Student: The target is the H15 domain of HMG-Y-related protein A from Arabidopsis thaliana.

Target sequence: SLPPYPQMIMEAIESLNDKNGCNKTTIAKHIESTQQTLPPSHMTLLSYHLNQMKKTGQLIMVKNNYMKPD

Starting antibody Fv: VH: QVQLVESGGGVVRPGRSLRLSCAASGFTLSTYRMNWVRQAPGKGLEWVAYILIGDGRKYYRDSVKGRFTISRDDSKNTLYLQMNSLRTEDTAVYYCARMGNGYDDDGRISLGMDVWGLGTTVTVSS VL: DIVMTQSPLSLSVTPGEPASISCRSSQSLIDEDGNDDLDWYLQKPGHSPQLLIYLVSERYSGVPDRFSGSGSGTEYTLKISRVEAEDVGVYYCMQLEDGKITFGQGTKLEIK

Modelled complex:
């Protein structure tokens, strides 16, 4: 079954390993390439969880790119 | 069947400690944001703490910060609330609650607190 | 911290009639993407709370369509189009915009 979005987001950021972080579209495409089936609300759920992770300090956003905080 | 069961409540004097447990069945607790929410007698709901998926980052309401610790034991699929330096204003029924991820193993869709336990009662009195 | 203020705190409704409960936040709940997030919960007498509405207007599985949520920014409303006996209890709104969770003080709904 599909992993939770926070786990998929962190895996995407870690796997892509971009020093400048990853924007939402890049993260979405990574998840789409690694999962066979996604819910119809994929982009809504991705956006929701990215925002929640930012609010809780699990991620920071710089110029539309998401990355792990230092 | 998805279920949460709290335990560990009791009657204690101010300044003492209690540890609450919340056993989860029917889902993997570590893959959801988990909450403790309390309700004083005759009063409304009050969030206490949550623990996040992944690194297990923890957040607390200000009035319990430094006194309460939320944690989980993944091998037992159990959430805990260690409550130290208890005060009379901590008297309440304590619920554990699961925050939905947008979908779950039973096919239901939720981004709110969609599974609640029955609660365990903590009474702090002299 | 964000304060959630509900009104009314209590209401008594004739069966079959509508009910409306409002929830006001001390700060805007709109995020950077222009979306807001607010939940509604019902606690029936003697029971644990149960989820009714998430993301302002999305009904949770099994919640009858007579329940609807609306609002934006600082003002949100839960409406029950035709109140039934099973709707008795205390309704709470809840926000999670600032990384913490805050409930409103509750609205008790009774049947006349």
């Amino acid at each position: 079954s599909l992993p939770p979005y926070p786990q998929m987001i962190m895996e995407a950021i870690e796997s892509l390993n971009d020093k400048n972080g990853c924007n939402k579209t890049t993260i979405a495409k990574h998840i789409e390439s690694t999962q066979q089936t996604l819910p119809p609300s994929h982009m809504t759920l991705l956006s929701y969880h990215l925002n929640q992770m930012k609010k809780t300090g699990q991620l920071i956003m710089v110029k539309n790119n998401y990355m792990k905080p230092d | 069947q998805v279920q949460l069961v709290e335990s560990g409540g009791g009657v204690v004097r101010p300044g003492r400690s209690l540890r609450l447990s919340c056993a989860a069945s029917g889902f993997t607790l570590s893959t959801y944001r988990m909450n403790w929410v309390r309700q004083a007698p005759g009063k409304g709901l009050e969030w206490v703490a949550y623990i996040l998926i992944g690194d297990g980052r923890k957040y607390y309401r200000d009035s319990v910060k430094g006194r309460f610790t939320i944690s989980r034991d993944d091998s037992k699929n159990t959430l805990y609330l260690q409550m130290n330096s208890l005060r009379t204003e901590d008297t309440a029924v304590y619920y554990c609650a699961r925050m939905g991820n947008g979908y779950d193993d039973d096919g239901r869709i939720s981004l709110g607190m969609d599974v609640w336990g029955l609660g365990t009662t903590v009474t702090v009195s002299s | 911290d964000i304060v959630m203020t509900q009104s009314p705190l209590s209401l008594s409704v004739t069966p079959g009639e509508p009910a409306s409960i409002s929830c006001r936040s001390s700060q805007s709940l709109i995020d950077e993407d222009g979306n807001d997030d607010l939940d509604w919960y019902l606690q029936k007498p003697g029971h644990s709370p149960q989820l009714l509405i998430y993301l302002v207007s999305e009904r949770y599985s099994g919640v009858p369509d007579r329940f609807s949520g609306s609002g934006s920014g600082t003002e949100y409303t839960l409406k029950i189009s035709r109140v039934e006996a099973e709707d008795v209890g205390v309704y709470y709104c809840m926000q999670l915009e600032d990384g913490k969770i805050t409930f409103g003080q509750g609205t008790k709904l009774e049947i006349k």

Every structure and binding outcome here is computed from a model rather than measured.

With each chain numbered sequentially, H: and L: marking the heavy and light chains, and target residues unprefixed, what does H:I53Y/H:L111V/L:E97L do?

Tutor: It is predicted to diminish binding. Originally, H:I53 rests against P6, H:L111 against L45 and Y48, and L:E97 forms a salt bridge with K55. The mutant cannot be placed reliably, so crowding by tyrosine, valine's shorter reach and the lost charge are only possible causes.

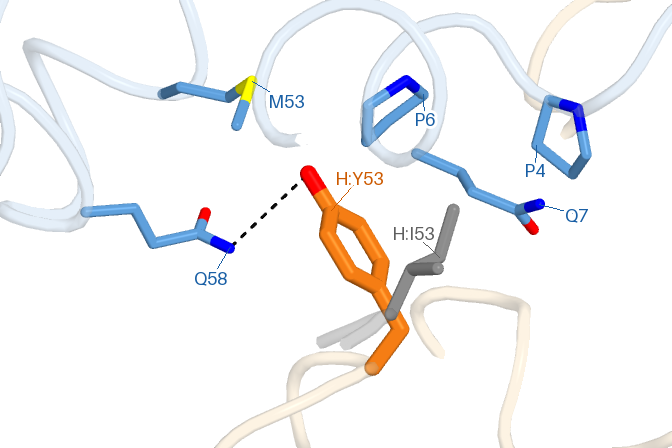
H:I53Y near P4, P6 and Q58, with the old side chain gray, the new one orange and target residues blue. Throughout, dashed lines are the polar contacts of just the one model drawn; a bond that most other predictions lack is treated as absent in the text.

Student: What about H:G102L/H:L111M/L:L96T?

Tutor: Expected affinity falls sharply, so the start remains the running best. H:G102 lies just beside L45, where a leucine might not fit, and methionine might disturb the packing of H:L111. L:L96 only grazes Q52 and K55. Without a dependable mutant structure, these explanations stay tentative.

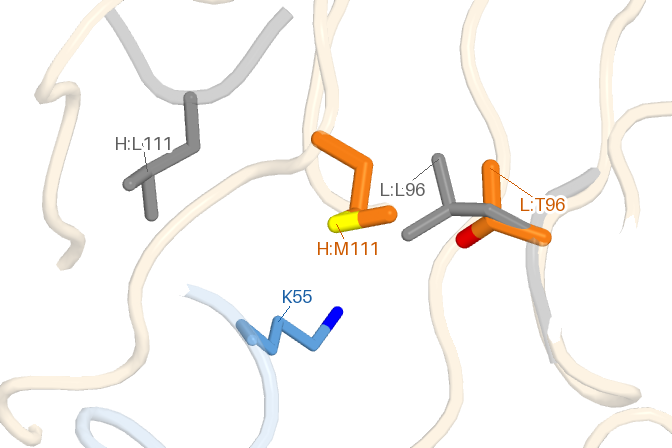
H:L111M/L:L96T with K55, the old binder overlaid on the new pose.

Student: And H:Y59H/H:Y103V/L:L96S?

Tutor: This is predicted to boost binding and becomes the running best. H:H59 keeps tyrosine's hydrogen bond to the T56 backbone and adds packing there, while H:I109 settles against S41. However, H:V103 gives up bonds to the L2 and P3 backbones and packing against L2 and Y5. L:S96 remains marginal. The contacts do not fully explain the gain.

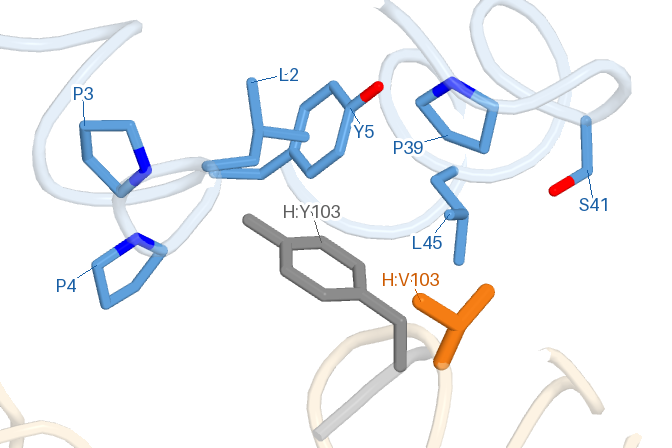
H:Y103V with L2, P3, Y5 and P39.

Student: How does H:T31S/L:S96L/L:G99K fare?

Tutor: It is expected to enhance affinity greatly, and all three mutations carry forward. The restored L:L96 lies against K55. Where glycine hardly reached K55, L:K99 forms a backbone-to-backbone hydrogen bond with it and also contacts T56. This closer fit may outweigh reduced packing at P4 by H:S31 and H:I53, and at T56 by H:H59.

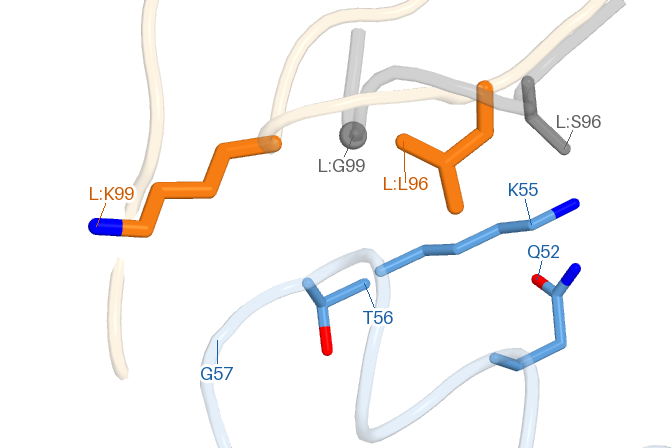
L:S96L/L:G99K with Q52, K55 and T56.

Student: What happens with H:M99H/H:D105P/L:E32D?

Tutor: Predicted binding is about the same, so the running best stands. H:H99 turns a faint contact with Y48 into a hydrogen bond. H:105 has no stable contact either way, and the shortened L:D32 still meets M61. Elsewhere, L:D33 gains a bond to Y66 while H:I53 loses its backbone bond to Q58, possibly balancing the gains.

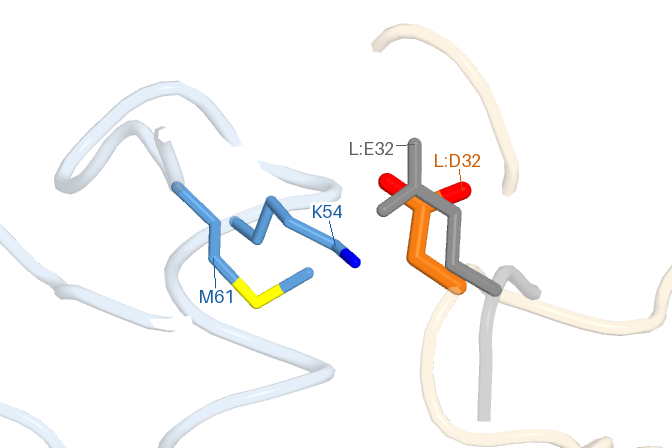
L:E32D with K54 and M61.

Student: And H:S31T/L:E97Q/L:D98N?

Tutor: Expected affinity hardly moves, and the mutant is set aside. Threonine's extra methyl restores packing against P4. L:Q97 still lies along K55 but cannot form the salt bridge, and L:98 stays peripheral. New salt bridges from L:D31 and L:D33 to K54 may compensate.

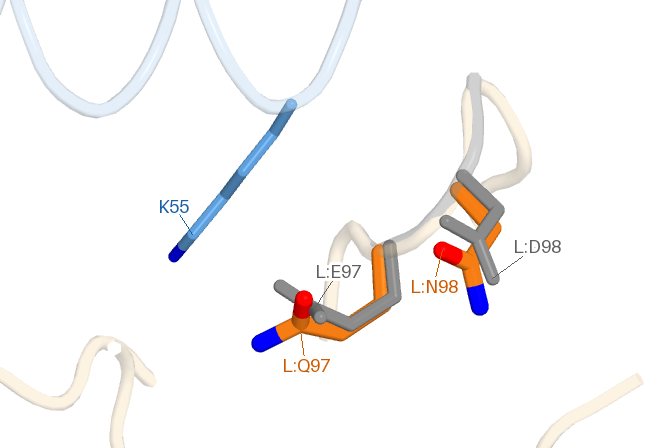
L:E97Q/L:D98N beside K55.

Student: What does H:R33L/H:L111H/L:E97L do?

Tutor: It is expected to reduce affinity. H:L33 trades arginine's hydrogen bond to Q52 for contact with T56. H:H111 bonds to Q52 and keeps Y48 but leaves L45, while L:L97 loses the salt bridge and most contact with K55. The binder shifts, and H:R57 and H:H59 lose their bonds to the target backbone. Its new contacts apparently cannot make up for this.

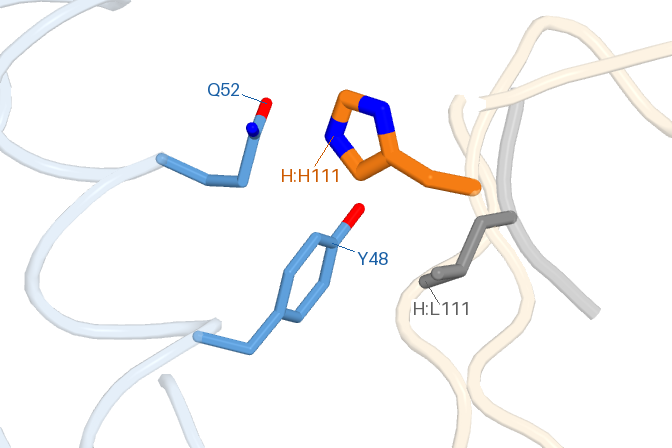
H:L111H with Y48 and Q52, the old binder overlaid on the new pose.

Student: How about H:R33S/H:V103S/L:D31W?

Tutor: Binding is predicted to stay level, so nothing is kept. Serine at H:33 loses the Q52 bond, and H:S103 only skims the target's N-terminal stretch. The broad ring of L:W31 leans on K55, and H:D55 gains a bond to Q58, perhaps offsetting losses at Q52, T56 and G57.

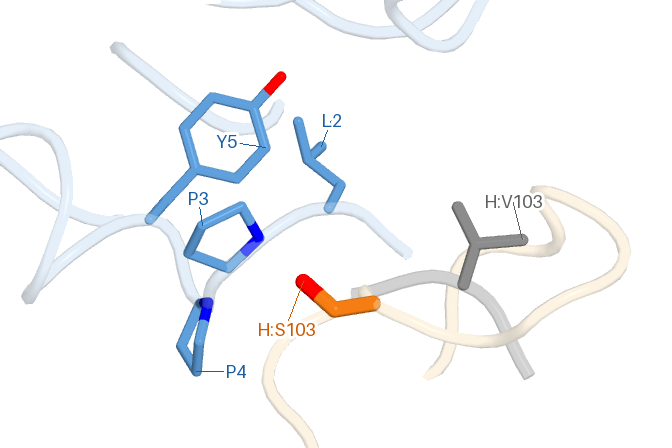
H:V103S with L2 through Y5, the old binder overlaid on the new pose.

Student: And H:V103Y/H:R108T/L:E97Q?

Tutor: This is predicted to diminish binding slightly. H:Y103 reaches P39 better than valine does, and H:108 makes no lasting contact in either form. Neutral L:Q97 loses both the salt bridge and the packing at K55, and H:L111 slips off L45, which together may outweigh the gains.

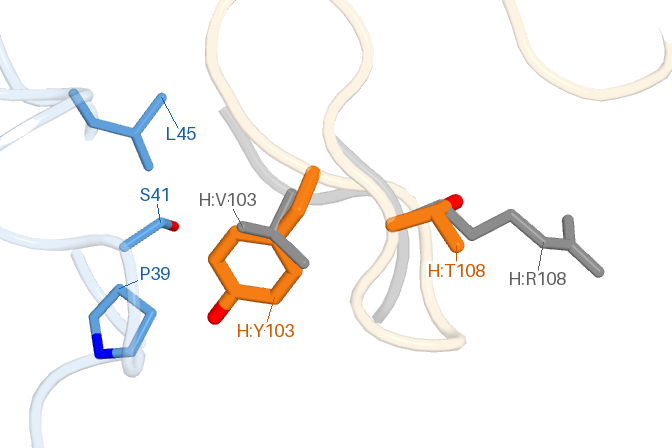
H:V103Y/H:R108T with P39, S41 and L45.

Student: What comes of H:N101W/H:V103F/L:D37Q?

Tutor: A large drop in affinity is expected. In the running best, the H:N101 backbone bonds to H49 and L:D37 bonds to Q52. All three replacements are larger and might crowd this helix, but the mutant's placement is too uncertain to tell.

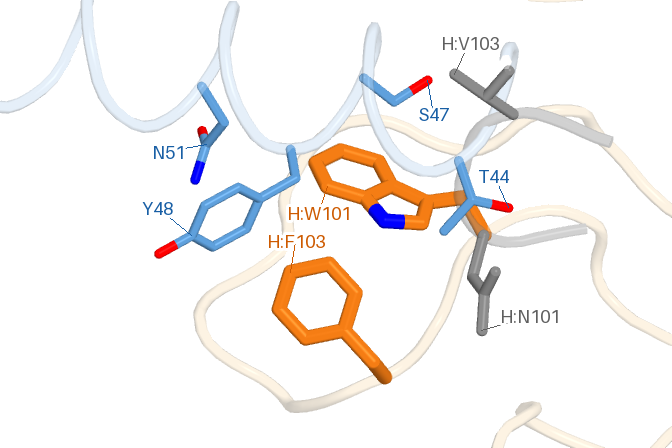
H:N101W/H:V103F with T44, S47, Y48 and N51, the old binder overlaid on the new pose.

Student: What about H:H59Y/H:M99H/H:I109P?

Tutor: Predicted binding is essentially unchanged, and the running best stays. H:Y59 keeps the T56 backbone bond and adds packing, suggesting either ring can serve. Proline meets S41 as isoleucine does. H:H99 again bonds to Y48, and again the H:I53 bond to Q58 disappears.

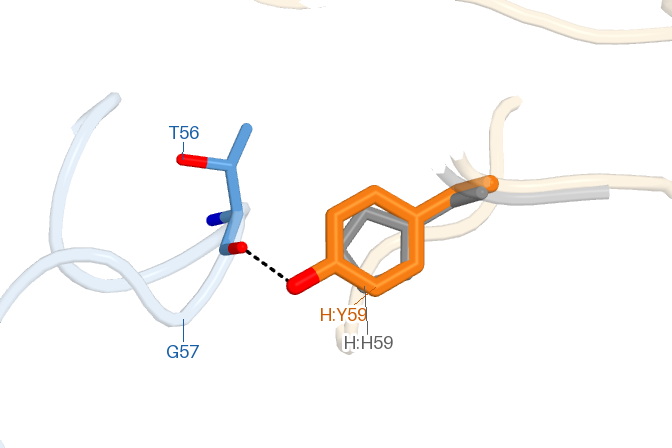
H:H59Y with T56 and G57.

Student: And H:L29S/H:V103Y/H:I109D?

Tutor: It is expected to enhance affinity slightly, making it the running best. The tyrosine ring reaches L2 and P39, where valine made only glancing contacts. H:D109 lets go of S41, and H:29 has no stable contact before or after. H:D55 also engages Q58, and H:R57 rests against G57. Broader contact with these loops may help, though no single mutation can take the credit.

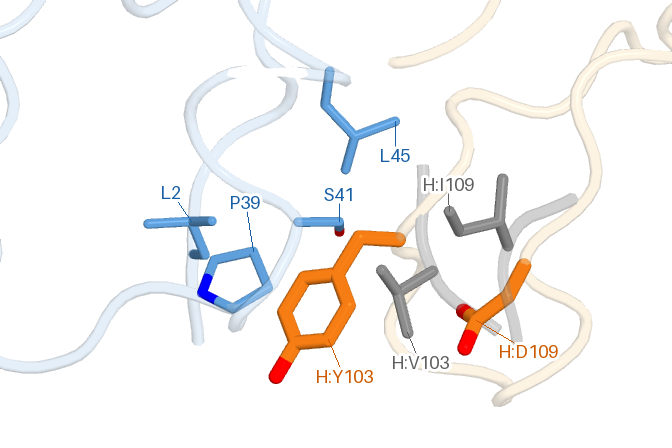
H:V103Y/H:I109D with L2, P39 and S41.

Student: How does H:G102V/L:E32I/L:L55Y fare?

Tutor: It is predicted to diminish binding severely. Isoleucine cannot keep the L:E32 salt bridge to K54, tyrosine adds bulk where L:L55 meets Y48, and valine replaces the flexible glycine near L45. Any of these could matter, but no trustworthy bound arrangement emerges to show which.

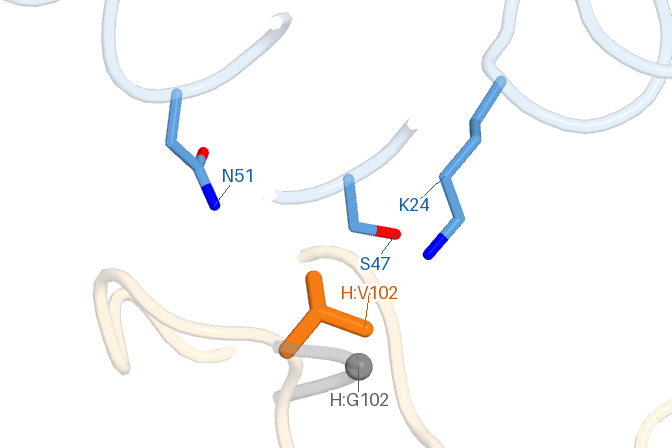
H:G102V with K24, S47 and N51, the old binder overlaid on the new pose.

Student: What does H:R33S/H:I53W/L:D33S do?

Tutor: It is expected to reduce affinity greatly. H:W53 spreads over P6, Q7 and M10 and bonds to Q58, and L:S33 bonds to N64. But H:S33 loses Q52, the binder shifts, and H:D55 releases Q58. Since H:R33S also appears in a neutral mutant, the bulky tryptophan may be displacing the binder, though its effect is not isolated.

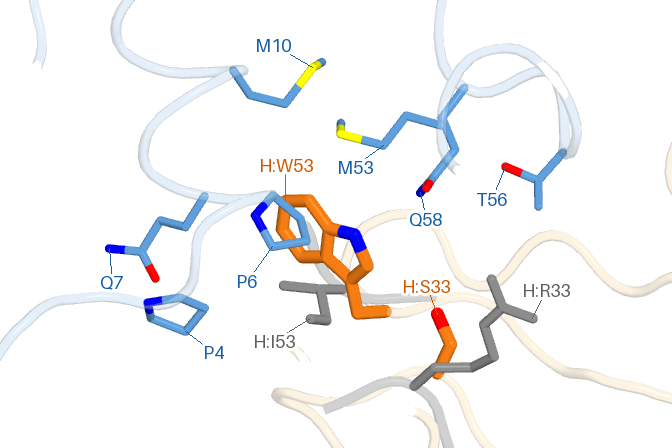
H:I53W/H:R33S with P6, Q7, M10 and Q58.

Student: And H:S31Y/H:R33L/L:D37F?

Tutor: Weaker binding is predicted. H:Y31 gains packing against P4, but H:L33 cannot hydrogen-bond to Q52. L:F37 still lies against Y48 while losing aspartate's bonds to Y48 and Q52. Nonpolar replacements plausibly leave those polar groups without good partners.

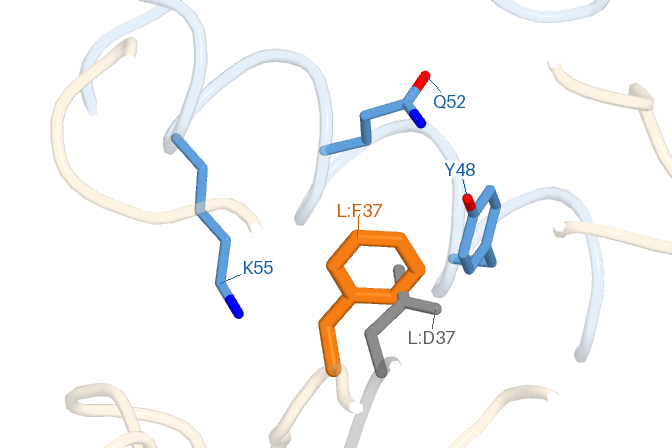
L:D37F with Y48, Q52 and K55.

Student: Which design is best overall?

Tutor: The one carrying H:L29S/H:T31S/H:Y59H/H:I109D/L:G99K, with H:Y103 and L:L96 back as they began. It is predicted to bind far better than the start, with a confidently modelled interface.

Its sequence: VH: QVQLVESGGGVVRPGRSLRLSCAASGFTSSSYRMNWVRQAPGKGLEWVAYILIGDGRKHYRDSVKGRFTISRDDSKNTLYLQMNSLRTEDTAVYYCARMGNGYDDDGRDSLGMDVWGLGTTVTVSS VL: DIVMTQSPLSLSVTPGEPASISCRSSQSLIDEDGNDDLDWYLQKPGHSPQLLIYLVSERYSGVPDRFSGSGSGTEYTLKISRVEAEDVGVYYCMQLEDKKITFGQGTKLEIK

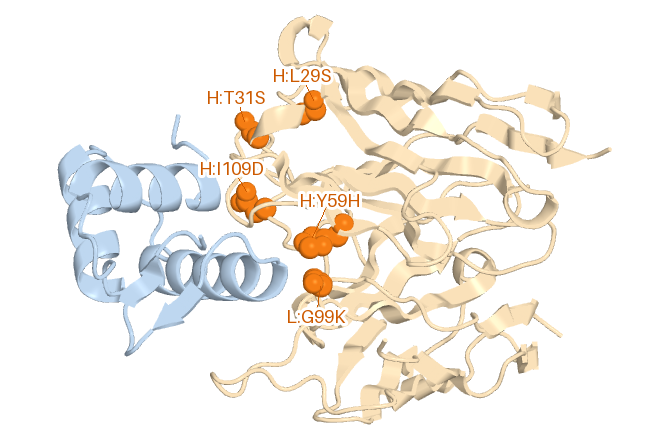
The final complex, with the target pale blue, the binder pale orange and side chains differing from the start as orange spheres.

Student: What does this target want from a binder?

Tutor: The predictions favor medium-sized hydrophobic side chains for packing: H:L111 against L45 and Y48, L:L55 against Y48, H:I53 against P4 and P6, and H:L52 against T56 and Q58. They favor hydrogen-bonding partners for Q52, from H:R33 and L:D37, and for T56 through Q58, from H:H59, H:R57 and H:D55. Acidic L:D31, L:E32 and L:E97 complement K54 and K55, while H:Y103 covers L2 and P39.

H:S31, L:L96 and L:K99 together bring the largest predicted gain, although none is a main contact in the final model. Because mutations come in groups, the cautions are inferences: avoid extra bulk at H:I53, H:N101 and H:G102, and avoid nonpolar replacements for the partners of Q52 or for L:E32 and L:E97.